Student: The target is a bacterial DUF4258 domain-containing protein.

Target sequence: MKRIYYTPHLELRLELREIPYNLPKNIYQTSKERYFDTETRKLIAVKLVKYKNKIRELTIIYEETEKEIKLITIHPLKIYQKISRIKSGRWQKL

Starting antibody Fv, with heavy (HC) and light (LC) chains each numbered sequentially: VH: QVQLVQSGAEVKKPGSSVKVSCKASGGTSKNYFIHWVRQAPGQGLEWMGIIFLPDGESYYNQRFKGRVTITADESTSTAYMELSSLRSEDTAVYYCARQDNDSPIFHVLDVWGQGTLVTVSS VL: DIVMTQTPLSLSVTPGQPASISCRSSQSILDFDGIDRLHWYLQKPGQSPQLLIYEVSNRASGVPDRFSGSGSGTDFTLKISRVEAEDVGVYYCMQLKRVKATFGQGTKLEIK

The two are predicted to dock like this:
């Protein structure tokens, strides 16, 4: 299995926004909705999760090599943003 | 080769504020953090806080809550630390130090500024 | 907060003899990627701290191979196989597991 690690910026964001530390890894490992972002050339995993008693769609931005998975950032995903990026072809379904 | 160059020494009165600058040069990436660490005379190193250069997100040591503000100007690759309501205990050398965000995890302070002596005396 | 405790706080060593410095953390600094986030710094007299060893055992660029690091979990050690005059200064361990750095108290190394 490839090694999964967080960038320091992802760690700072988890601390500042009080996101459970294992949540980005869990989203990456269990997401069934993935894209390639043609503008940034990064990979995207999306999942509906329960966080602080709210159901939210969260996005993990990541990179993948032969040996490693680098989780770069996490943010909420608004439905209009997702639709726009798919329709424009910026996000290509994997 | 990255270098961090800090502003010069300052002498301050109790109750005033000080703002120390830390300019990075010689690098190609701006994808890094600046940490601030101080060292009182004859004492060890004390972490004060962190800022991410690209977006200005910051996090502070609770011991300084309300007295420290860390800011950054990405366009000049410069971070600033401002400490307010100065006391004689705040006399120290203030260091900035870099943490890279590009490499596959060192979680380390790899480059340090030369330090800025701040003296607080009445 | 993760507290880092160094022993001894002071060392006086005859040139050519070995030295050993211990660093203990109040809780595990092993990250979920299997890497202990423990680093060593040397502050020579009148200078800024400089990186010596990162992630327990990796020497920073330009650091002589007489310096070595070991340990895991909560217990870590810096060793100098043969102390030289240029090695004088204060040695700090530091953890940076999650955002907030914390330092050991420092170990002052002197030559007898």
């Amino acid at each position: 299995m490839k090694r999964i690690y967080y960038t320091p910026h992802l760690e700072l964001r988890l601390e500042l926004r009080e996101i459970p530390y294992n949540l980005p890894k869990n989203i990456y490992q269990t997401s069934k909705e993935r894209y390639f972002d043609t503008e940034t050339r990064k990979l995207i995993a999306v999942k509906l999760v329960k966080y602080k008693n709210k159901i939210r769609e969260l996005t993990i931005i990541y990179e993948e090599t032969e040996k490693e998975i680098k989780l770069i950032t996490i943010h909420p995903l608004k439905i209009y943003q997702k639709i726009s990026r798919i329709k424009s072809g910026r996000w290509q379904k994997l | 080769q990255v270098q961090l160059v800090q502003s010069g020494a300052e002498v301050k009165k109790p109750g005033s504020s000080v703002k120390v600058s830390c300019k990075a040069s010689g690098g190609t990436s701006k994808n890094y953090f600046i940490h601030w660490v101080r060292q009182a005379p004859g004492q060890g190193l004390e972490w004060m806080g962190i800022i991410f250069l690209p977006d200005g997100e910051s996090y502070y040591n609770q011991r300084f809550k309300g007295r420290v503000t860390i800011t950054a100007d990405e366009s000049t690759s410069t971070a600033y630390m401002e400490l307010s309501s100065l006391r004689s205990e705040d006399t120290a050398v203030y260091y900035c130090a870099r943490q890279d965000n590009d490499s596959p995890i060192f979680h380390v302070l790899d480059v340090w500024g030369q330090g800025t002596l701040v003296t607080v005396s009445s | 907060d993760i507290v880092m405790t160094q022993t001894p706080l002071s060392l006086s060593v005859t040139p050519g003899q070995p030295a050993s410095i211990s660093c203990r953390s109040s809780q595990s600094i092993l990250d979920f990627d299997g890497i202990d986030r423990l680093h060593w710094y040397l502050q020579k007299p009148g200078q800024s701290p400089q990186l010596l060893i990162y992630e327990v055992s990796n020497r920073a660029s330009g650091v002589p191979d007489r310096f070595s690091g070991s340990g895991s979990g909560t217990d870590f050690t810096l060793k100098i196989s043969r102390v030289e005059a240029e090695d004088v200064g204060v040695y700090y361990c530091m953890q940076l597991k999650r955002v907030k750095a914390t330092f050991g108290q420092g170990t002052k190394l002197e030559i007898k």

All structures and binding effects here come from computation rather than experiment.

What happens with HC Q99I and HC H107W?

Tutor: This candidate is predicted to be damaging. Tryptophan lies against target P8 and E11 but lacks histidine's hydrogen bond to E11, while isoleucine loses most of glutamine's contact with P8. The backbone hydrogen bond from HC D102 to target K70 also goes.

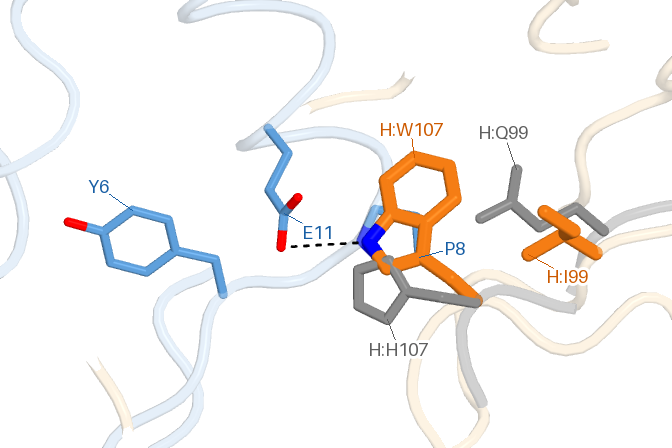
HC H107W and HC Q99I near target Y6, P8 and E11, with old side chains gray, new ones orange and target residues blue. Only one of the repeated predictions is pictured each time, with dashes for its possible hydrogen bonds; the text goes by what most predictions agree on, which may be fewer bonds.

Student: What about HC N101D with LC R98Y?

Tutor: The pair is predicted to be damaging. Aspartate keeps the hydrogen bond to target H9's backbone, and tyrosine retains contact with target Y21 while adding hydrogen bonds to E15. HC D102 loses its bond to target K70, which may offset those gains.

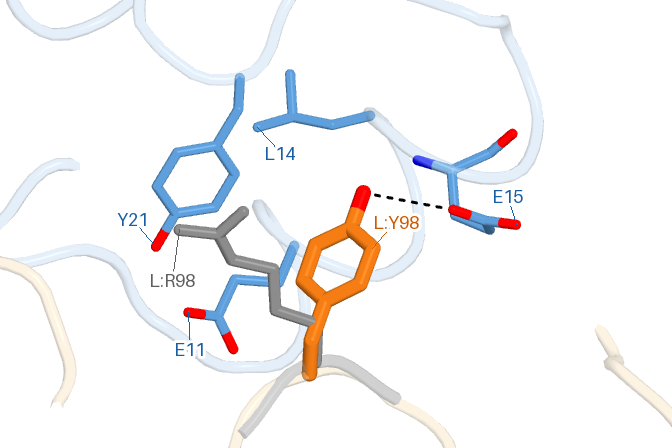
LC R98Y beside target E11, L14, E15 and Y21.

Student: And LC R98G alone?

Tutor: That is predicted to be damaging too. Glycine's backbone bonds to target E11, but arginine's contact with Y21 disappears, suggesting that the side chain is useful.

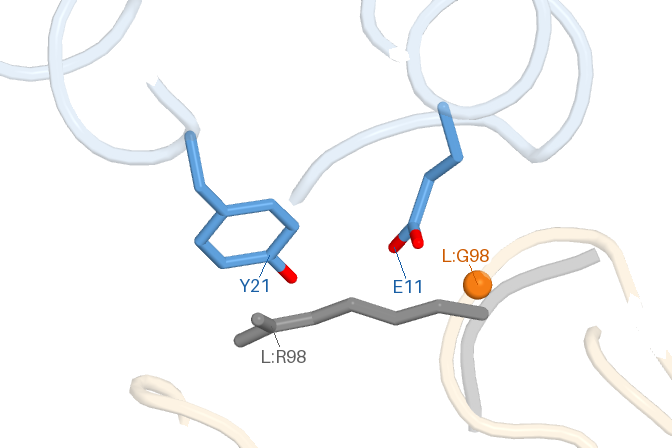
LC R98G with target E11 and Y21.

Student: How do LC F32V and LC K97L fare?

Tutor: Together they are predicted to be damaging. Valine keeps target Y6 and Y21 and bonds to K25 through its backbone, but gives up the ring's contact with Y5. Leucine, like lysine, only grazes the target, so it probably offers little compensation.

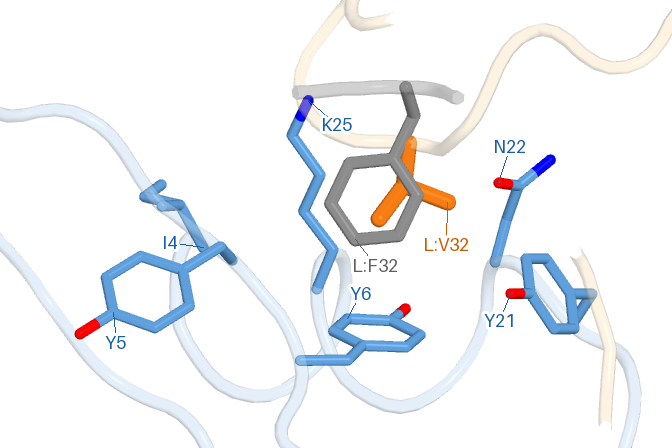
LC F32V among target I4, Y5, Y6, Y21, N22 and K25.

Student: What comes of HC F52Y with LC D31A?

Tutor: This candidate is predicted to be advantageous and becomes the parent sequence. Either ring at HC 52 rests against target H9, while alanine removes a negative charge close to target E11. Relief of that repulsion is a plausible cause, though neither replacement is tested alone. HC H107 also trades its E11 contacts for target P8.

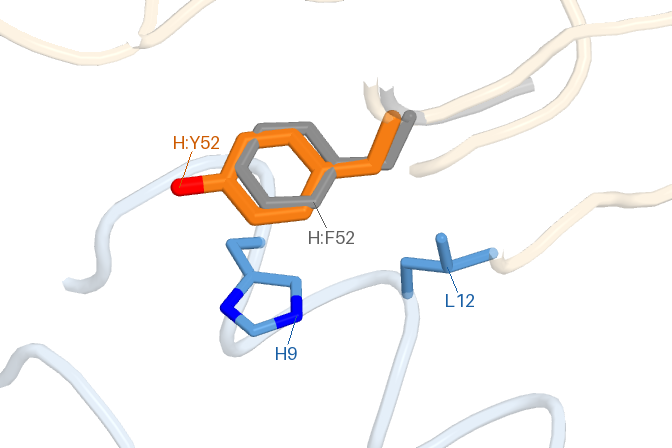
HC F52Y beside target H9 and L12.

Student: And HC Y52H with HC F106W?

Tutor: They are predicted to be strongly damaging. Histidine still meets target H9, and tryptophan keeps target Y5, P8 and K70 while adding Y6. The contacts don't explain the decline.

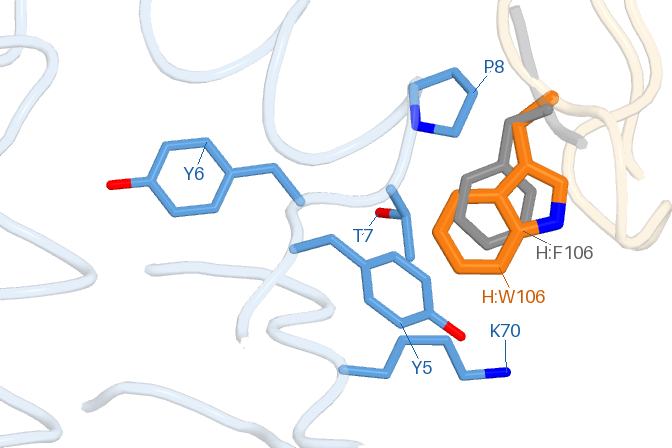
HC F106W with target Y5, Y6, T7, P8 and K70.

Student: What do LC I35F and LC R98N do?

Tutor: The effect is predicted to be severely damaging. Phenylalanine makes fuller contact with target R3 than isoleucine does, but asparagine nearly loses target Y21. That echoes the glycine result at LC 98, although either replacement could contribute.

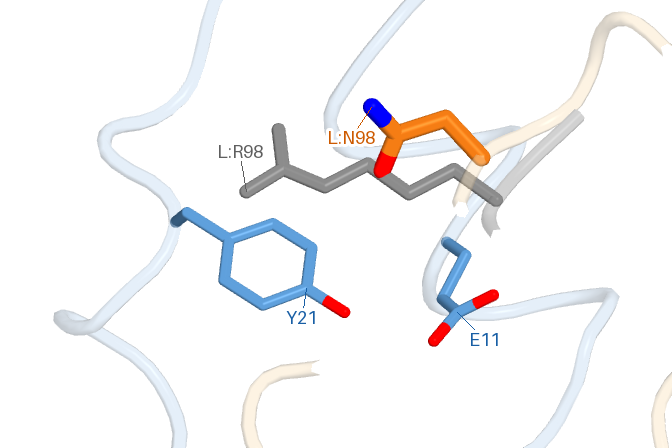
LC R98N near target E11 and Y21.

Student: How about HC D100M?

Tutor: It is predicted to be tolerated, with essentially no change, and is not carried forward. Both side chains merely brush target P8.

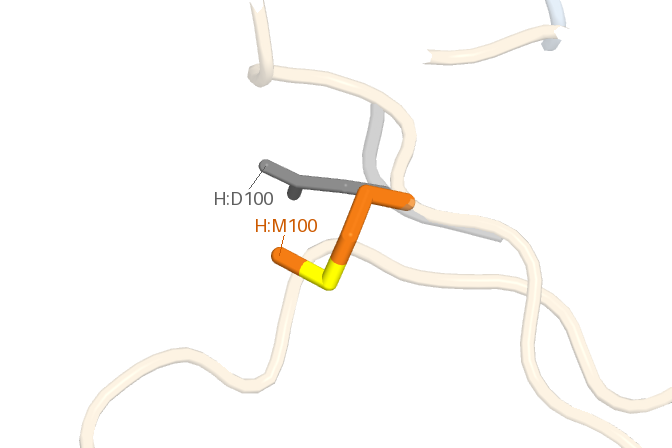
HC D100M, with no target residue close enough to draw.

Student: And HC E57Y with HC Y59R?

Tutor: This candidate is predicted to be strongly damaging. In the parent sequence, glutamate hydrogen-bonds to target H9 and forms salt bridges with R13 and R17, while tyrosine touches target E15 and L16. The new residues cannot be placed reliably, so any explanation is tentative, but removing an acid and adding a base near arginines may be unfavorable.

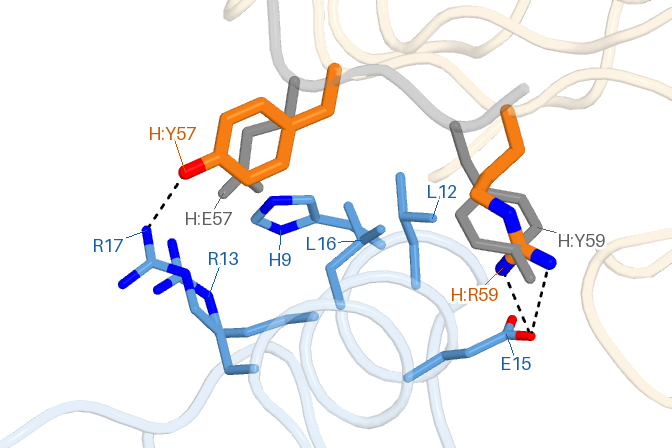
HC E57Y and HC Y59R with target H9, L12, R13, E15, L16 and R17.

Student: What if LC F32V comes with LC K97F?

Tutor: That combination is predicted to be advantageous, and both replacements enter the parent sequence. Phenylalanine reaches target Y21, where lysine has no lasting contact. Valine gives up target I4 but keeps Y5, Y6, Y21 and K25, adding hydrogen bonds from its backbone to Y21 and K25. HC E57 loses its salt bridge to target R17.

The contrast with the LC K97L pairing suggests that a ring suits Y21, but the parent sequence also differs between those candidates.

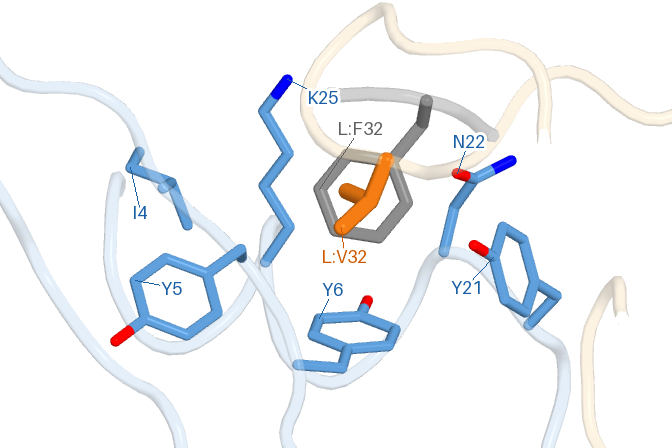
LC F32V amid target I4, Y5, Y6, Y21, N22 and K25.

Student: What does HC N101L do?

Tutor: It is predicted to be severely damaging. Leucine touches target P8, but its side chain cannot make asparagine's hydrogen bond to the H9 backbone. New contacts with target E15 elsewhere apparently fail to compensate.

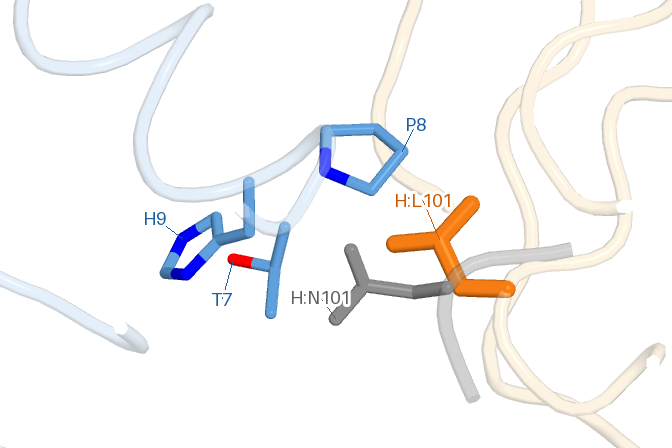
HC N101L beside target T7, P8 and H9.

Student: And HC N101W?

Tutor: This too is predicted to be severely damaging. Tryptophan covers target P8 and H9 but loses the same bond. Covering a backbone polar group without supplying a partner may be costly.

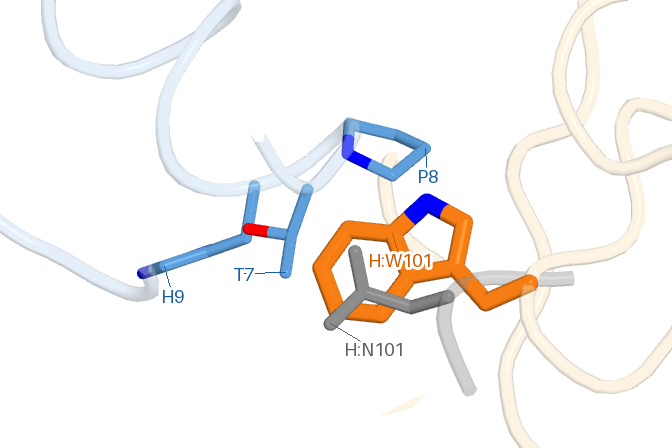
HC N101W beside target T7, P8 and H9.

Student: How does HC D55A fare with LC F97L?

Tutor: The candidate is predicted to be damaging. Alanine removes a salt bridge to target R13, and leucine scarcely reaches Y21, which phenylalanine contacts. LC V32 also loses its backbone bond to target Y21. Either replacement could be responsible.

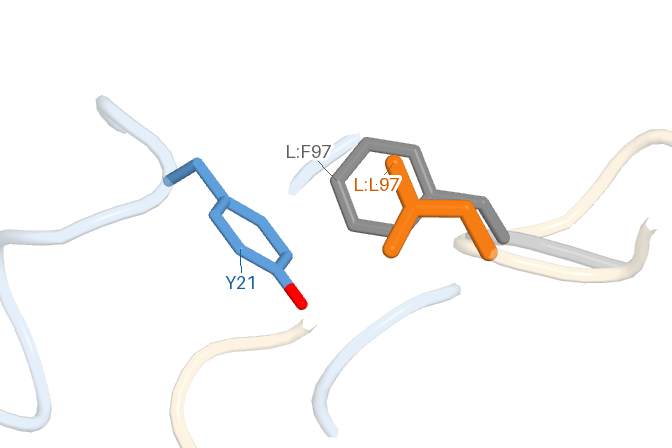
LC F97L next to target Y21.

Student: What about HC F33L?

Tutor: This replacement is predicted to be advantageous and joins the parent sequence. Leucine keeps target P8 while giving up the ring's contacts with H9 and L12. Meanwhile, HC D55 gains a hydrogen bond to target H9, HC E57 regains target R17, and HC F106 reaches target Y6. The smaller side chain may let these residues settle better.

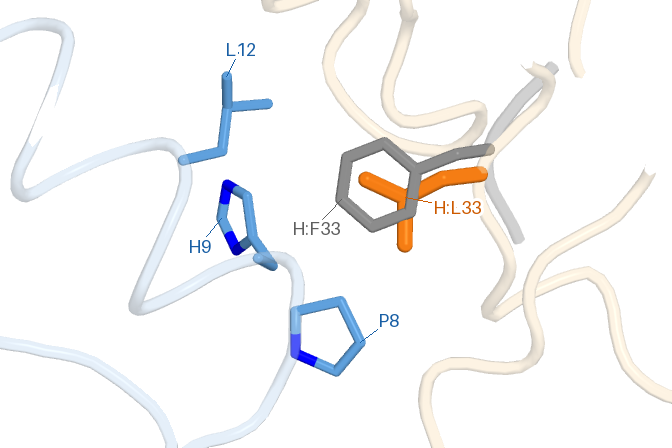
HC F33L with target P8, H9 and L12.

Student: And HC E57I with LC V99W?

Tutor: They are predicted to be damaging. Isoleucine loses glutamate's links to target H9, R13, L16 and R17. Tryptophan keeps valine's contacts with target L12 and E15, but not E11. The missing acid is a likely cause, though it is not isolated.

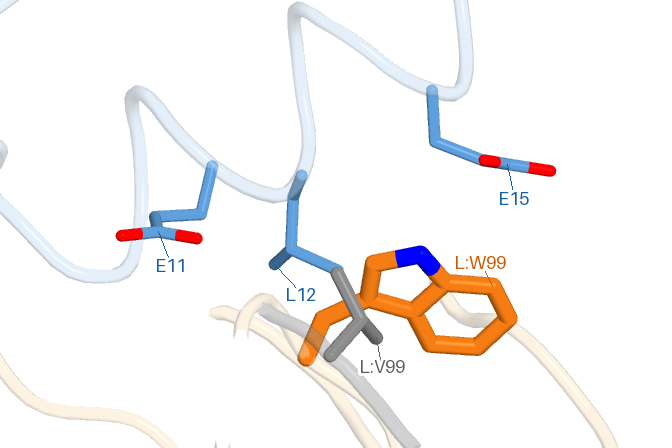
LC V99W near target E11, L12 and E15.

Student: What happens with HC E57D and HC H107T?

Tutor: The pair is predicted to be tolerated, about level with the parent sequence, which stays. Aspartate loses target R17 but preserves the H9 hydrogen bond and R13 salt bridge, so a shorter acid may suffice. Threonine gives up only histidine's glancing contacts.

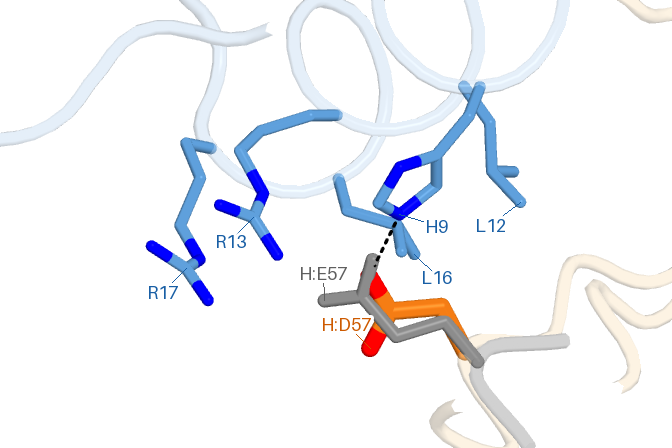
HC E57D with target H9, L12, R13, L16 and R17.

Student: How about HC N101R with LC V32T?

Tutor: This candidate is predicted to be strongly damaging. Arginine touches target T7, P8, H9 and I72 but loses the H9 backbone bond, and HC D55 and E57 lose their bonds to H9 too. Threonine lacks valine's contact with target Y5 and its backbone bond to Y21, which may add to the cost.

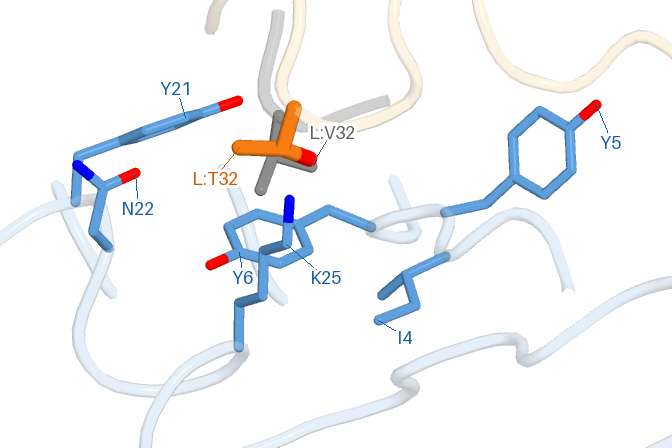
LC V32T among target I4, Y5, Y6, Y21, N22 and K25.

Student: And HC I105D?

Tutor: It is predicted to be tolerated, making little difference, and is not kept. Neither residue has a persistent contact with the target.

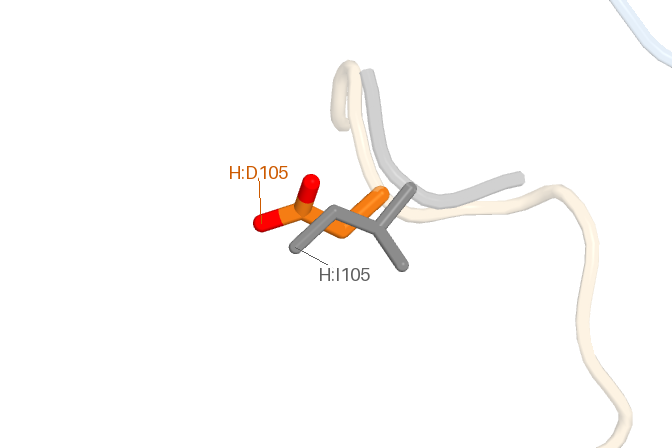
HC I105D, with no target residue near enough to show.

Student: Which design comes out best overall?

Tutor: The one carrying HC F33L and F52Y with LC D31A, F32V and K97F. Together these are predicted to be highly advantageous over the start, and the interface is modelled with confidence.

Final sequence: VH: QVQLVQSGAEVKKPGSSVKVSCKASGGTSKNYLIHWVRQAPGQGLEWMGIIYLPDGESYYNQRFKGRVTITADESTSTAYMELSSLRSEDTAVYYCARQDNDSPIFHVLDVWGQGTLVTVSS VL: DIVMTQTPLSLSVTPGQPASISCRSSQSILAVDGIDRLHWYLQKPGQSPQLLIYEVSNRASGVPDRFSGSGSGTDFTLKISRVEAEDVGVYYCMQLFRVKATFGQGTKLEIK

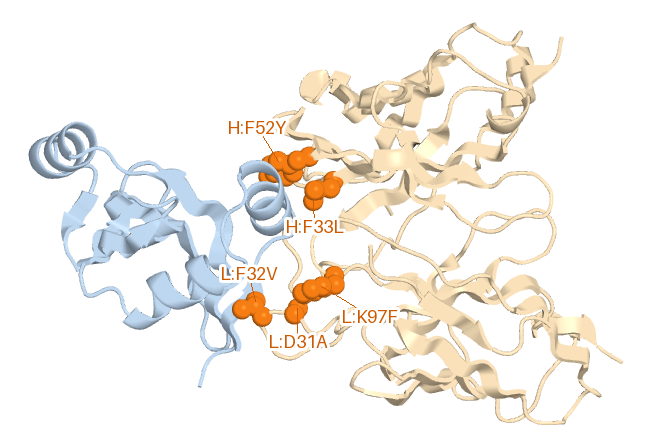
The whole final complex, with the target pale blue, the binder pale orange and side chains that differ from the start as orange spheres.

Student: So what does this target want from a binder?

Tutor: Around target P8 and H9, the predictions favor asparagine at HC 101 to bond with the backbone, and leucine over phenylalanine at HC 33. Single replacements support both. Paired replacements suggest tyrosine at HC 52 against target H9, phenylalanine at HC 106 along target Y5 to P8, and acids at HC 55 and 57 facing the patch of target H9, R13 and R17.

Around target Y21, they favor valine at LC 32 together with phenylalanine at LC 97, and arginine at LC 98, which also forms a salt bridge with target E15 in the final model. A small neutral residue appears to suit LC 31, where an acid sits close to target E11.

The predictions argue against bulky residues at HC 101, removing the acids at HC 55 and 57, and shortening LC R98. Extra contact from a larger side chain is no assurance of better predicted binding, especially when it costs a hydrogen bond.